The chemical problem at this site is how to grip a surface made mostly of long, flexible side chains. The target, an ANTAR domain-containing response regulator from Eubacteriales, presents helices and a short loop rich in lysine and arginine, interspersed with acids, methionines and a tyrosine. Burying such a surface means covering its nonpolar parts while compensating charged groups for the water they lose.

The target sequence: KKYVEKAKSIGAYGYLVKTASEKSLIPTIEMCLNKVNEFEKMKKDLEKVNSKLNERKLVERAKGILIREFKISEDEAYTRIRKLSMDKRTTMMEIAKMIIIGYDD

The starting design, a 91-residue minibinder: SDLEKLREELATLLRKNIEVGGDDRTVAFYKRGLAVLEDESLSAEEAERRLAAIRAEFKRELGNDPDIDPFEIDMFLYFFESMEEELRALQ

This is the structural model for those sequences.
Amino acid sequence: KKYVEKAKSIGAYGYLVKTASEKSLIPTIEMCLNKVNEFEKMKKDLEKVNSKLNERKLVERAKGILIREFKISEDEAYTRIRKLSMDKRTTMMEIAKMIIIGYDD
Amino acid sequence: SDLEKLREELATLLRKNIEVGGDDRTVAFYKRGLAVLEDESLSAEEAERRLAAIRAEFKRELGNDPDIDPFEIDMFLYFFESMEEELRALQ
Repeated sequence: KKYVEKAKSIGAYGYLVKTASEKSLIPTIEMCLNKVNEFEKMKKDLEKVNSKLNERKLVERAKGILIREFKISEDEAYTRIRKLSMDKRTTMMEIAKMIIIGYDD
Repeated sequence: SDLEKLREELATLLRKNIEVGGDDRTVAFYKRGLAVLEDESLSAEEAERRLAAIRAEFKRELGNDPDIDPFEIDMFLYFFESMEEELRALQ
């Protein structure tokens, strides 16, 4: 009763630990956790590559908008986006999104 | 304090840029910068000096790397220079 409620609160995982041999179970659990951590790292790495490419694309589009709307050079448009990123304490990706939304045709 | 507020703001922004990602080596340099901002024992001058050293090392090692998007290199250099300027302003 007390052990069942405690097993519920830690989940089925804790119950499995108690029913298996200590010799093989602890290393197996550690290996599974390492596999999960490895998979999550790989997933995050892939998302980071996609996110960075997307940031570049959004910044290029935002630069085009600024050039068109303010009649400024590409270098000046890029400088404005970088400065806004620092001034507003947000990423260039987010600045680019705000510019695109504000001037979306 | 002004320094603590600035460090917190810059660290938050740095964490956001780490989440955006990029080349693993660039991200590693960002994380070194984050460690500087998270060290509450550093004066503004010491933090600036350490960020400048990190930026110089990045520029030397990766500044002309053909496998890193020039956009990513330029963002890193600009971001670090900007943080250094803001820390300098507190001195």

All structures here are predicted, and each verdict on binding is computed from them, not measured.

The binder starts with its first helix against the target's Arg89–Thr91 loop and its fourth helix running from the target's Arg56 and Tyr78 to Met86. Each candidate is compared with the parent sequence, meaning the best design up to that point.

Asn17→Gln/Glu72→Arg/Glu86→Asp is predicted to bind far worse, with no reliable placement on the target. In the parent, Asn17 of the first helix only grazes the target's Thr91, while on the fourth helix Glu72 rests against target Lys52 and Glu86 forms a salt bridge with target Arg89. Arginine could repel Lys52, and the shorter aspartate might fall short of Arg89, but the three effects cannot be separated.

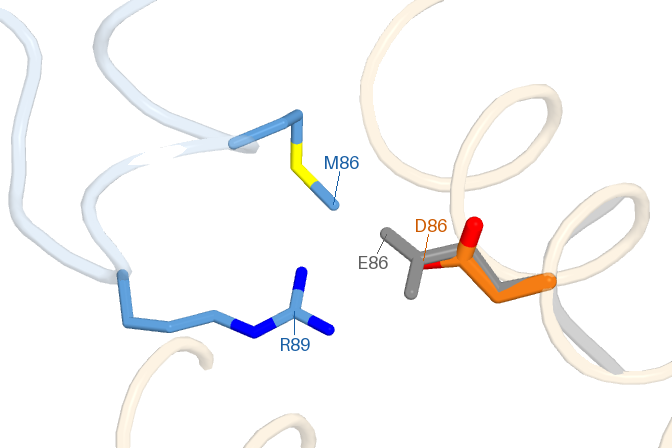
Glu86→Asp overlaid on the parent pose near target Met86 and Arg89, with the old side chain gray, the new one orange and target residues blue. These views use one predicted model apiece and draw its polar contacts as dashes; the discussion ignores those that don't recur across predictions.

With Val20→Asp, in the first helix, predicted binding is worse. Valine nestles against the target's Lys52, Glu55 and Thr91 and makes a backbone hydrogen bond to its Ser51. Aspartate loses these contacts and puts a negative charge near Glu55, which suggests that this spot suits a nonpolar side chain despite its polar surroundings.

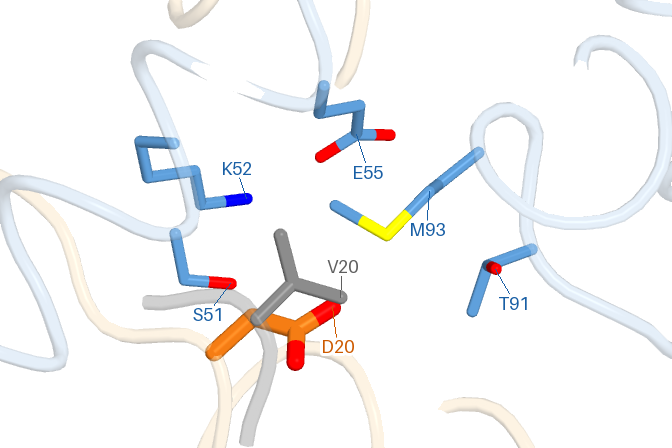
Val20→Asp among target Ser51, Lys52, Glu55 and Thr91.

Leu6→Gly/Val27→Phe/Asp69→Ile is predicted to bind much worse and yields no credible complex. Leu6, in the first helix, scarcely reaches target Arg89, and Val27, in the second, has no consistent target contact, so those substitutions might act through the binder's fold. Isoleucine at loop position 69 also removes the charge that pairs with target Arg56. Any of the three could be responsible.

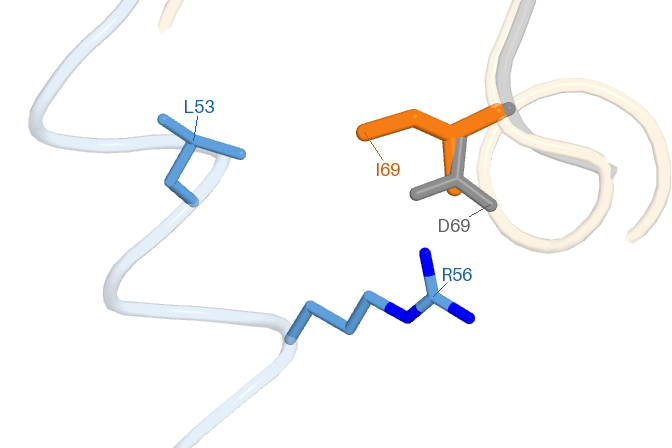
Asp69→Ile overlaid on the parent pose beside target Leu53 and Arg56.

Asp74→Met brings a large drop in predicted binding, and the pose becomes uncertain. This fourth-helix aspartate lies against the target's Tyr78, with target Arg82 nearby. Methionine could cover the ring, but it is a poor partner for a hydroxyl or a guanidinium group, so the carboxylate is probably what counts.

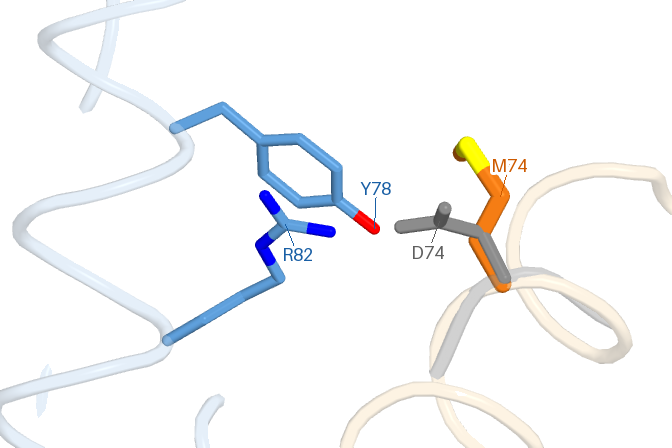
Asp74→Met overlaid on the parent pose near target Tyr78 and Arg82.

Asp69→Tyr is predicted to bind far worse, leaving no trustworthy pose. The loop aspartate both touches target Arg56 and forms a salt bridge with it. An aromatic ring can stack on arginine, but here that apparently does not make up for the lost charge.

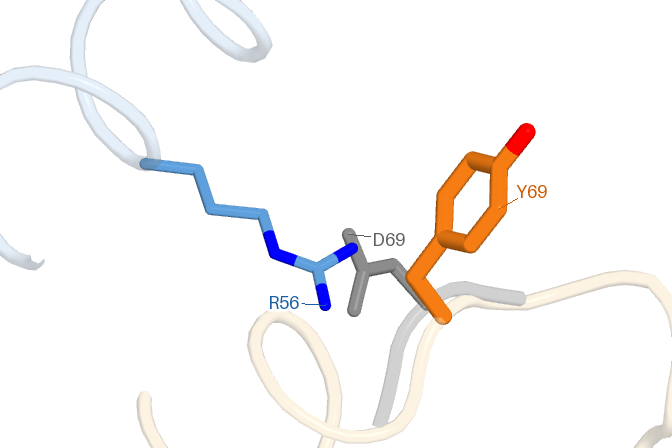
Asp69→Tyr overlaid on the parent pose beside target Arg56.

For Lys16→Asp, the prediction is much worse binding and no settled complex. Lys16, on the first helix, only brushes the target's Arg89 and Thr91, so the contacts do not explain a loss this large. Aspartate's low helix propensity may contribute.

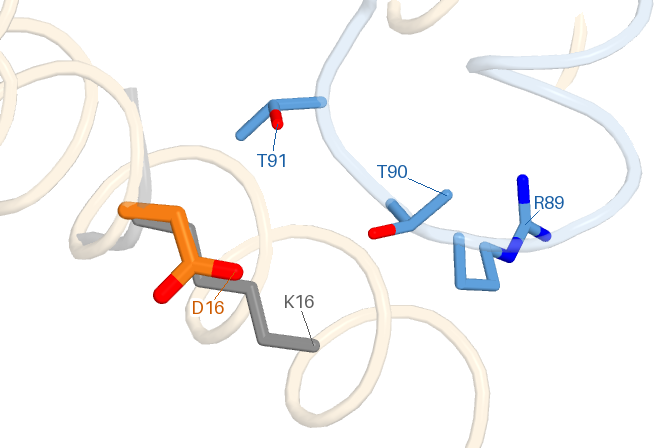
Lys16→Asp overlaid on the parent pose by target Arg89, Thr90 and Thr91.

Asp69→Leu is predicted to bind worse, although the complex still forms in the model. Leucine gives up the target's Arg56 and settles against its Lys52 and Leu53, while binder Val20 loses contact with target Glu55 and Thr91. Every replacement tried at 69 removes the acid and fares worse, pointing to the salt bridge as this position's main contribution.

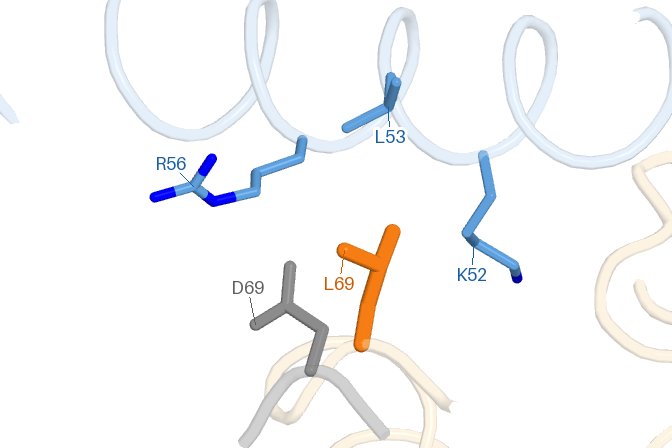
Asp69→Leu with target Lys52, Leu53 and Arg56.

Predicted binding falls steeply with Glu72→Lys, and no dependable pose remains. The substitution puts a positive charge on the fourth helix where glutamate lay against target Lys52. Repulsion is a plausible cause, and would also fit the earlier candidate carrying arginine here.

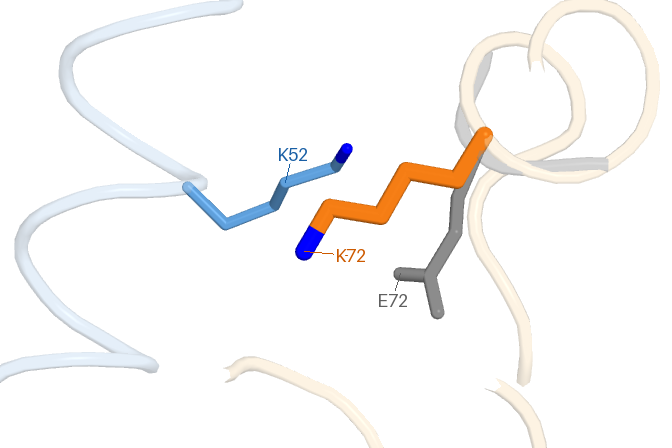
Glu72→Lys overlaid on the parent pose next to target Lys52.

Gly21→Glu is predicted to bind far worse, without a convincing docked arrangement. The glycine sits in the loop after the first helix and makes only glancing contact with target Lys52. An acid might seem well matched to that lysine, but the turn may need glycine's backbone freedom or lack room for a side chain.

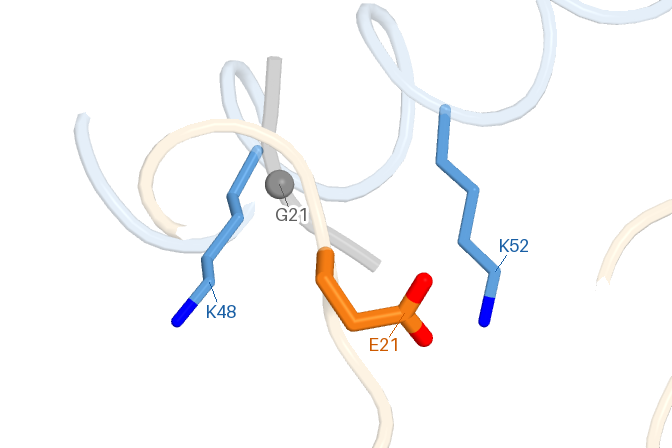
Gly21→Glu near target Lys48 and Lys52.

Phe79→Met, on the fourth helix, is predicted to bind better. Both side chains lie against target Met86, but now the binder's Tyr78 reaches that methionine too, and binder Glu9 packs against target Arg89. The flexible chain may let its neighbors settle closer. This candidate becomes the parent sequence.

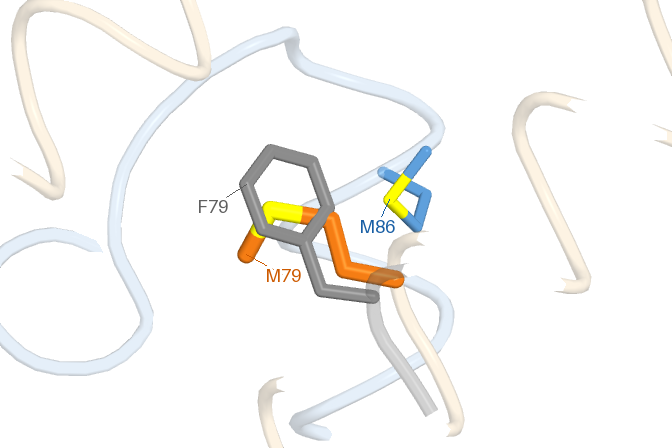
Phe79→Met against target Met86.

Glu9→Ala makes predicted binding much worse, and the binder no longer docks with any certainty. From the first helix, Glu9 lies along target Arg89 and forms a salt bridge with it. Alanine can do neither, and binder Glu86, the arginine's other acidic partner, seems insufficient on its own.

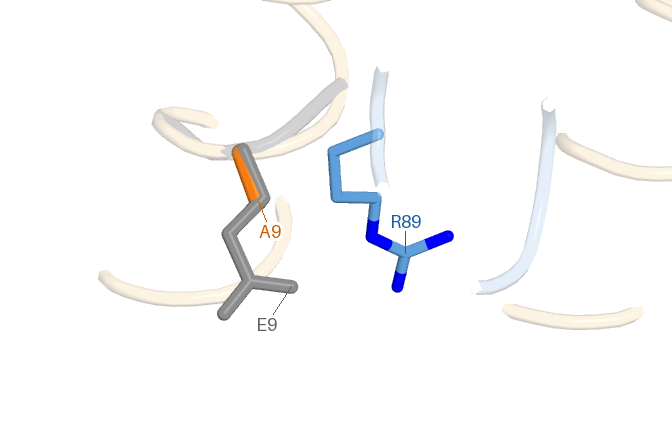
Glu9→Ala overlaid on the parent pose beside target Arg89.

Phe71→Met is predicted to bind far better. In the parent, this fourth-helix ring sits among the target's Lys52, Glu55, Arg56, Val59, Tyr78 and Met92, and methionine keeps all but Lys52. Elsewhere, binder Met75 gains contact with target Arg82, while binder Asp69 packs less against target Arg56. The gain probably reflects fit, with a pliable chain following the hollow better than a rigid ring. Met71 joins Met79 in the parent sequence.

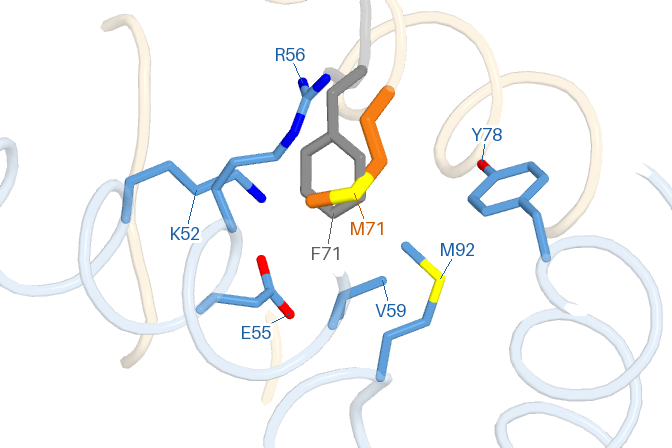
Phe71→Met surrounded by target Lys52, Glu55, Arg56, Val59, Tyr78 and Met92.

Met75→Gln leaves predicted binding essentially unchanged. Methionine, on the fourth helix, touches the target's Arg82 and Met92; glutamine keeps Met92 and trades Arg82 for a hydrogen bond to target Lys52. The polar gain appears to balance the lost packing, and the parent retains Met75.

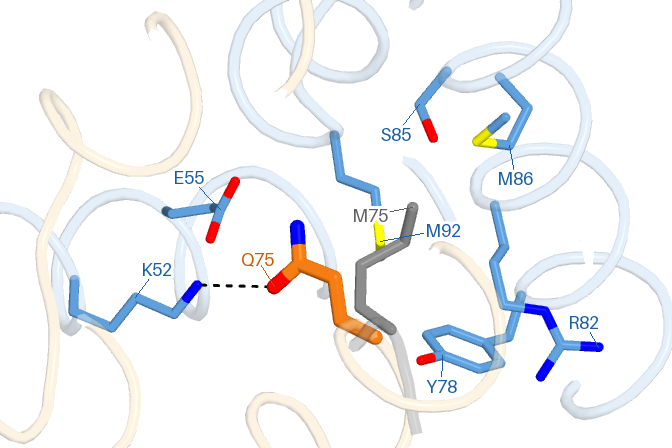
Met75→Gln amid target Lys52, Glu55, Arg82 and Met92.

Glu72→Pro is predicted to bind much worse, with the binder's position left unresolved. Proline removes the acid next to target Lys52 and constrains the backbone of the fourth helix. Since it fares as badly as lysine, repulsion cannot be the whole explanation at 72, and the glutamate itself may be needed.

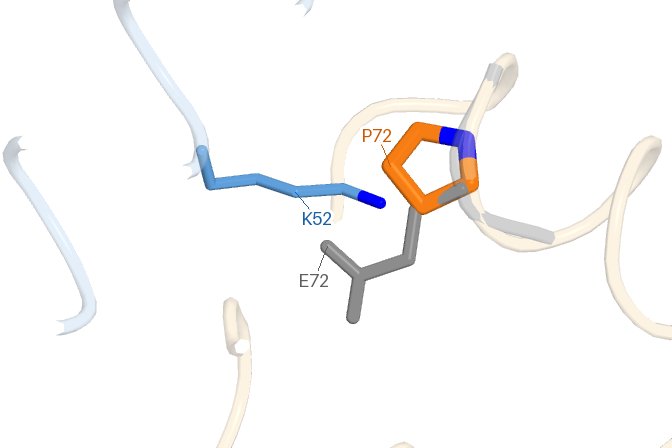
Glu72→Pro overlaid on the parent pose next to target Lys52.

A large loss in predicted binding follows Leu13→Glu, again with no reliable pose. This first-helix leucine fits against the target's Met86, Arg89 and Thr90. Even with an arginine close by, glutamate probably pays too much to bury its charge in a place suited to hydrocarbon.

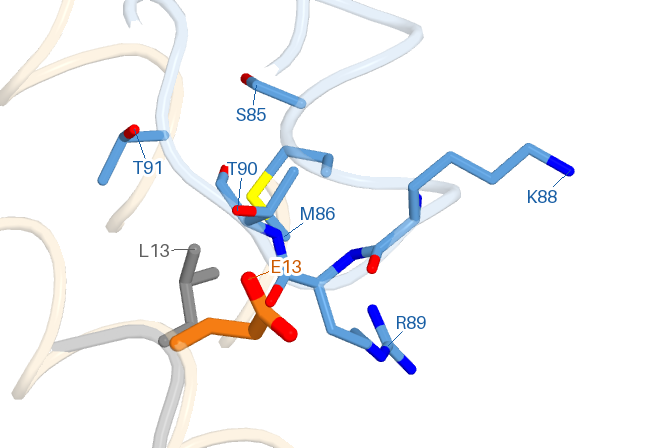
Leu13→Glu overlaid on the parent pose against target Met86, Arg89 and Thr90.

Asp24→His/Met75→Gln/Met79→Tyr is predicted to bind better. On the second helix, histidine removes an acid that sat close to target Asp45, at the cost of a salt bridge with target Lys48. Gln75 keeps the contact with target Met92 and adds hydrogen bonds to the target's Lys52 and Glu55, while Tyr79 still covers target Met86 and hydrogen-bonds to target Ser85. Binder Met71 loses touch with target Met92. Gln75 alone made no difference, so the gain presumably involves one or both of the other substitutions, but neither is tested singly. All three are kept.

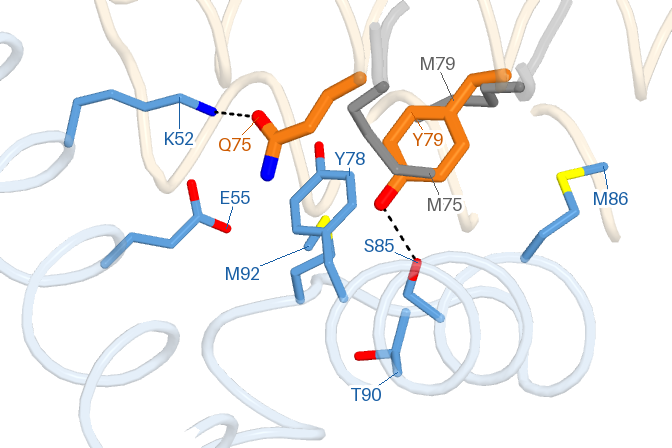
Met75→Gln/Met79→Tyr with target Lys52, Glu55, Ser85, Met86 and Met92.

That candidate is the best overall. It differs from the start by Asp24→His/Phe71→Met/Met75→Gln/Phe79→Tyr, has a confidently modelled interface, and is predicted to bind far better than the starting design.

Its sequence: SDLEKLREELATLLRKNIEVGGDHRTVAFYKRGLAVLEDESLSAEEAERRLAAIRAEFKRELGNDPDIDPMEIDQFLYYFESMEEELRALQ

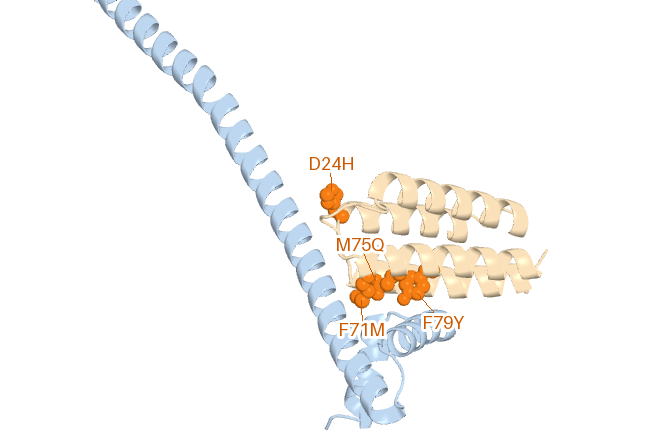
The final complex, with the target pale blue, the binder pale orange and side chains that differ from the start as orange spheres.

For this target, the predictions favor acids placed against its basic residues: binder Glu9 at Arg89, Asp69 at Arg56, Glu72 beside Lys52, and Asp74, which in the final model engages both Tyr78 and Arg82. Binder Glu86 also pairs with Arg89, though it is never varied alone. Between these charges they favor nonpolar packing, with binder Leu13 on the target's Met86 and adjoining loop, Val20 near its Glu55 and Thr91, and a flexible methionine at 71 over its Val59 and Tyr78. Binder position 75 accepts methionine or glutamine. Position 79 should cover target Met86, where methionine improves on phenylalanine and tyrosine, tested only in combination, adds a hydrogen bond to target Ser85.

The predictions argue against removing or reversing those anchoring acids, and equally against adding acids simply because the target is basic: at binder positions 13, 16, 20 and 21, each is computed to weaken binding. The last two residues worth preserving are binder Lys16 and Gly21, which seem to matter more than their light contacts suggest.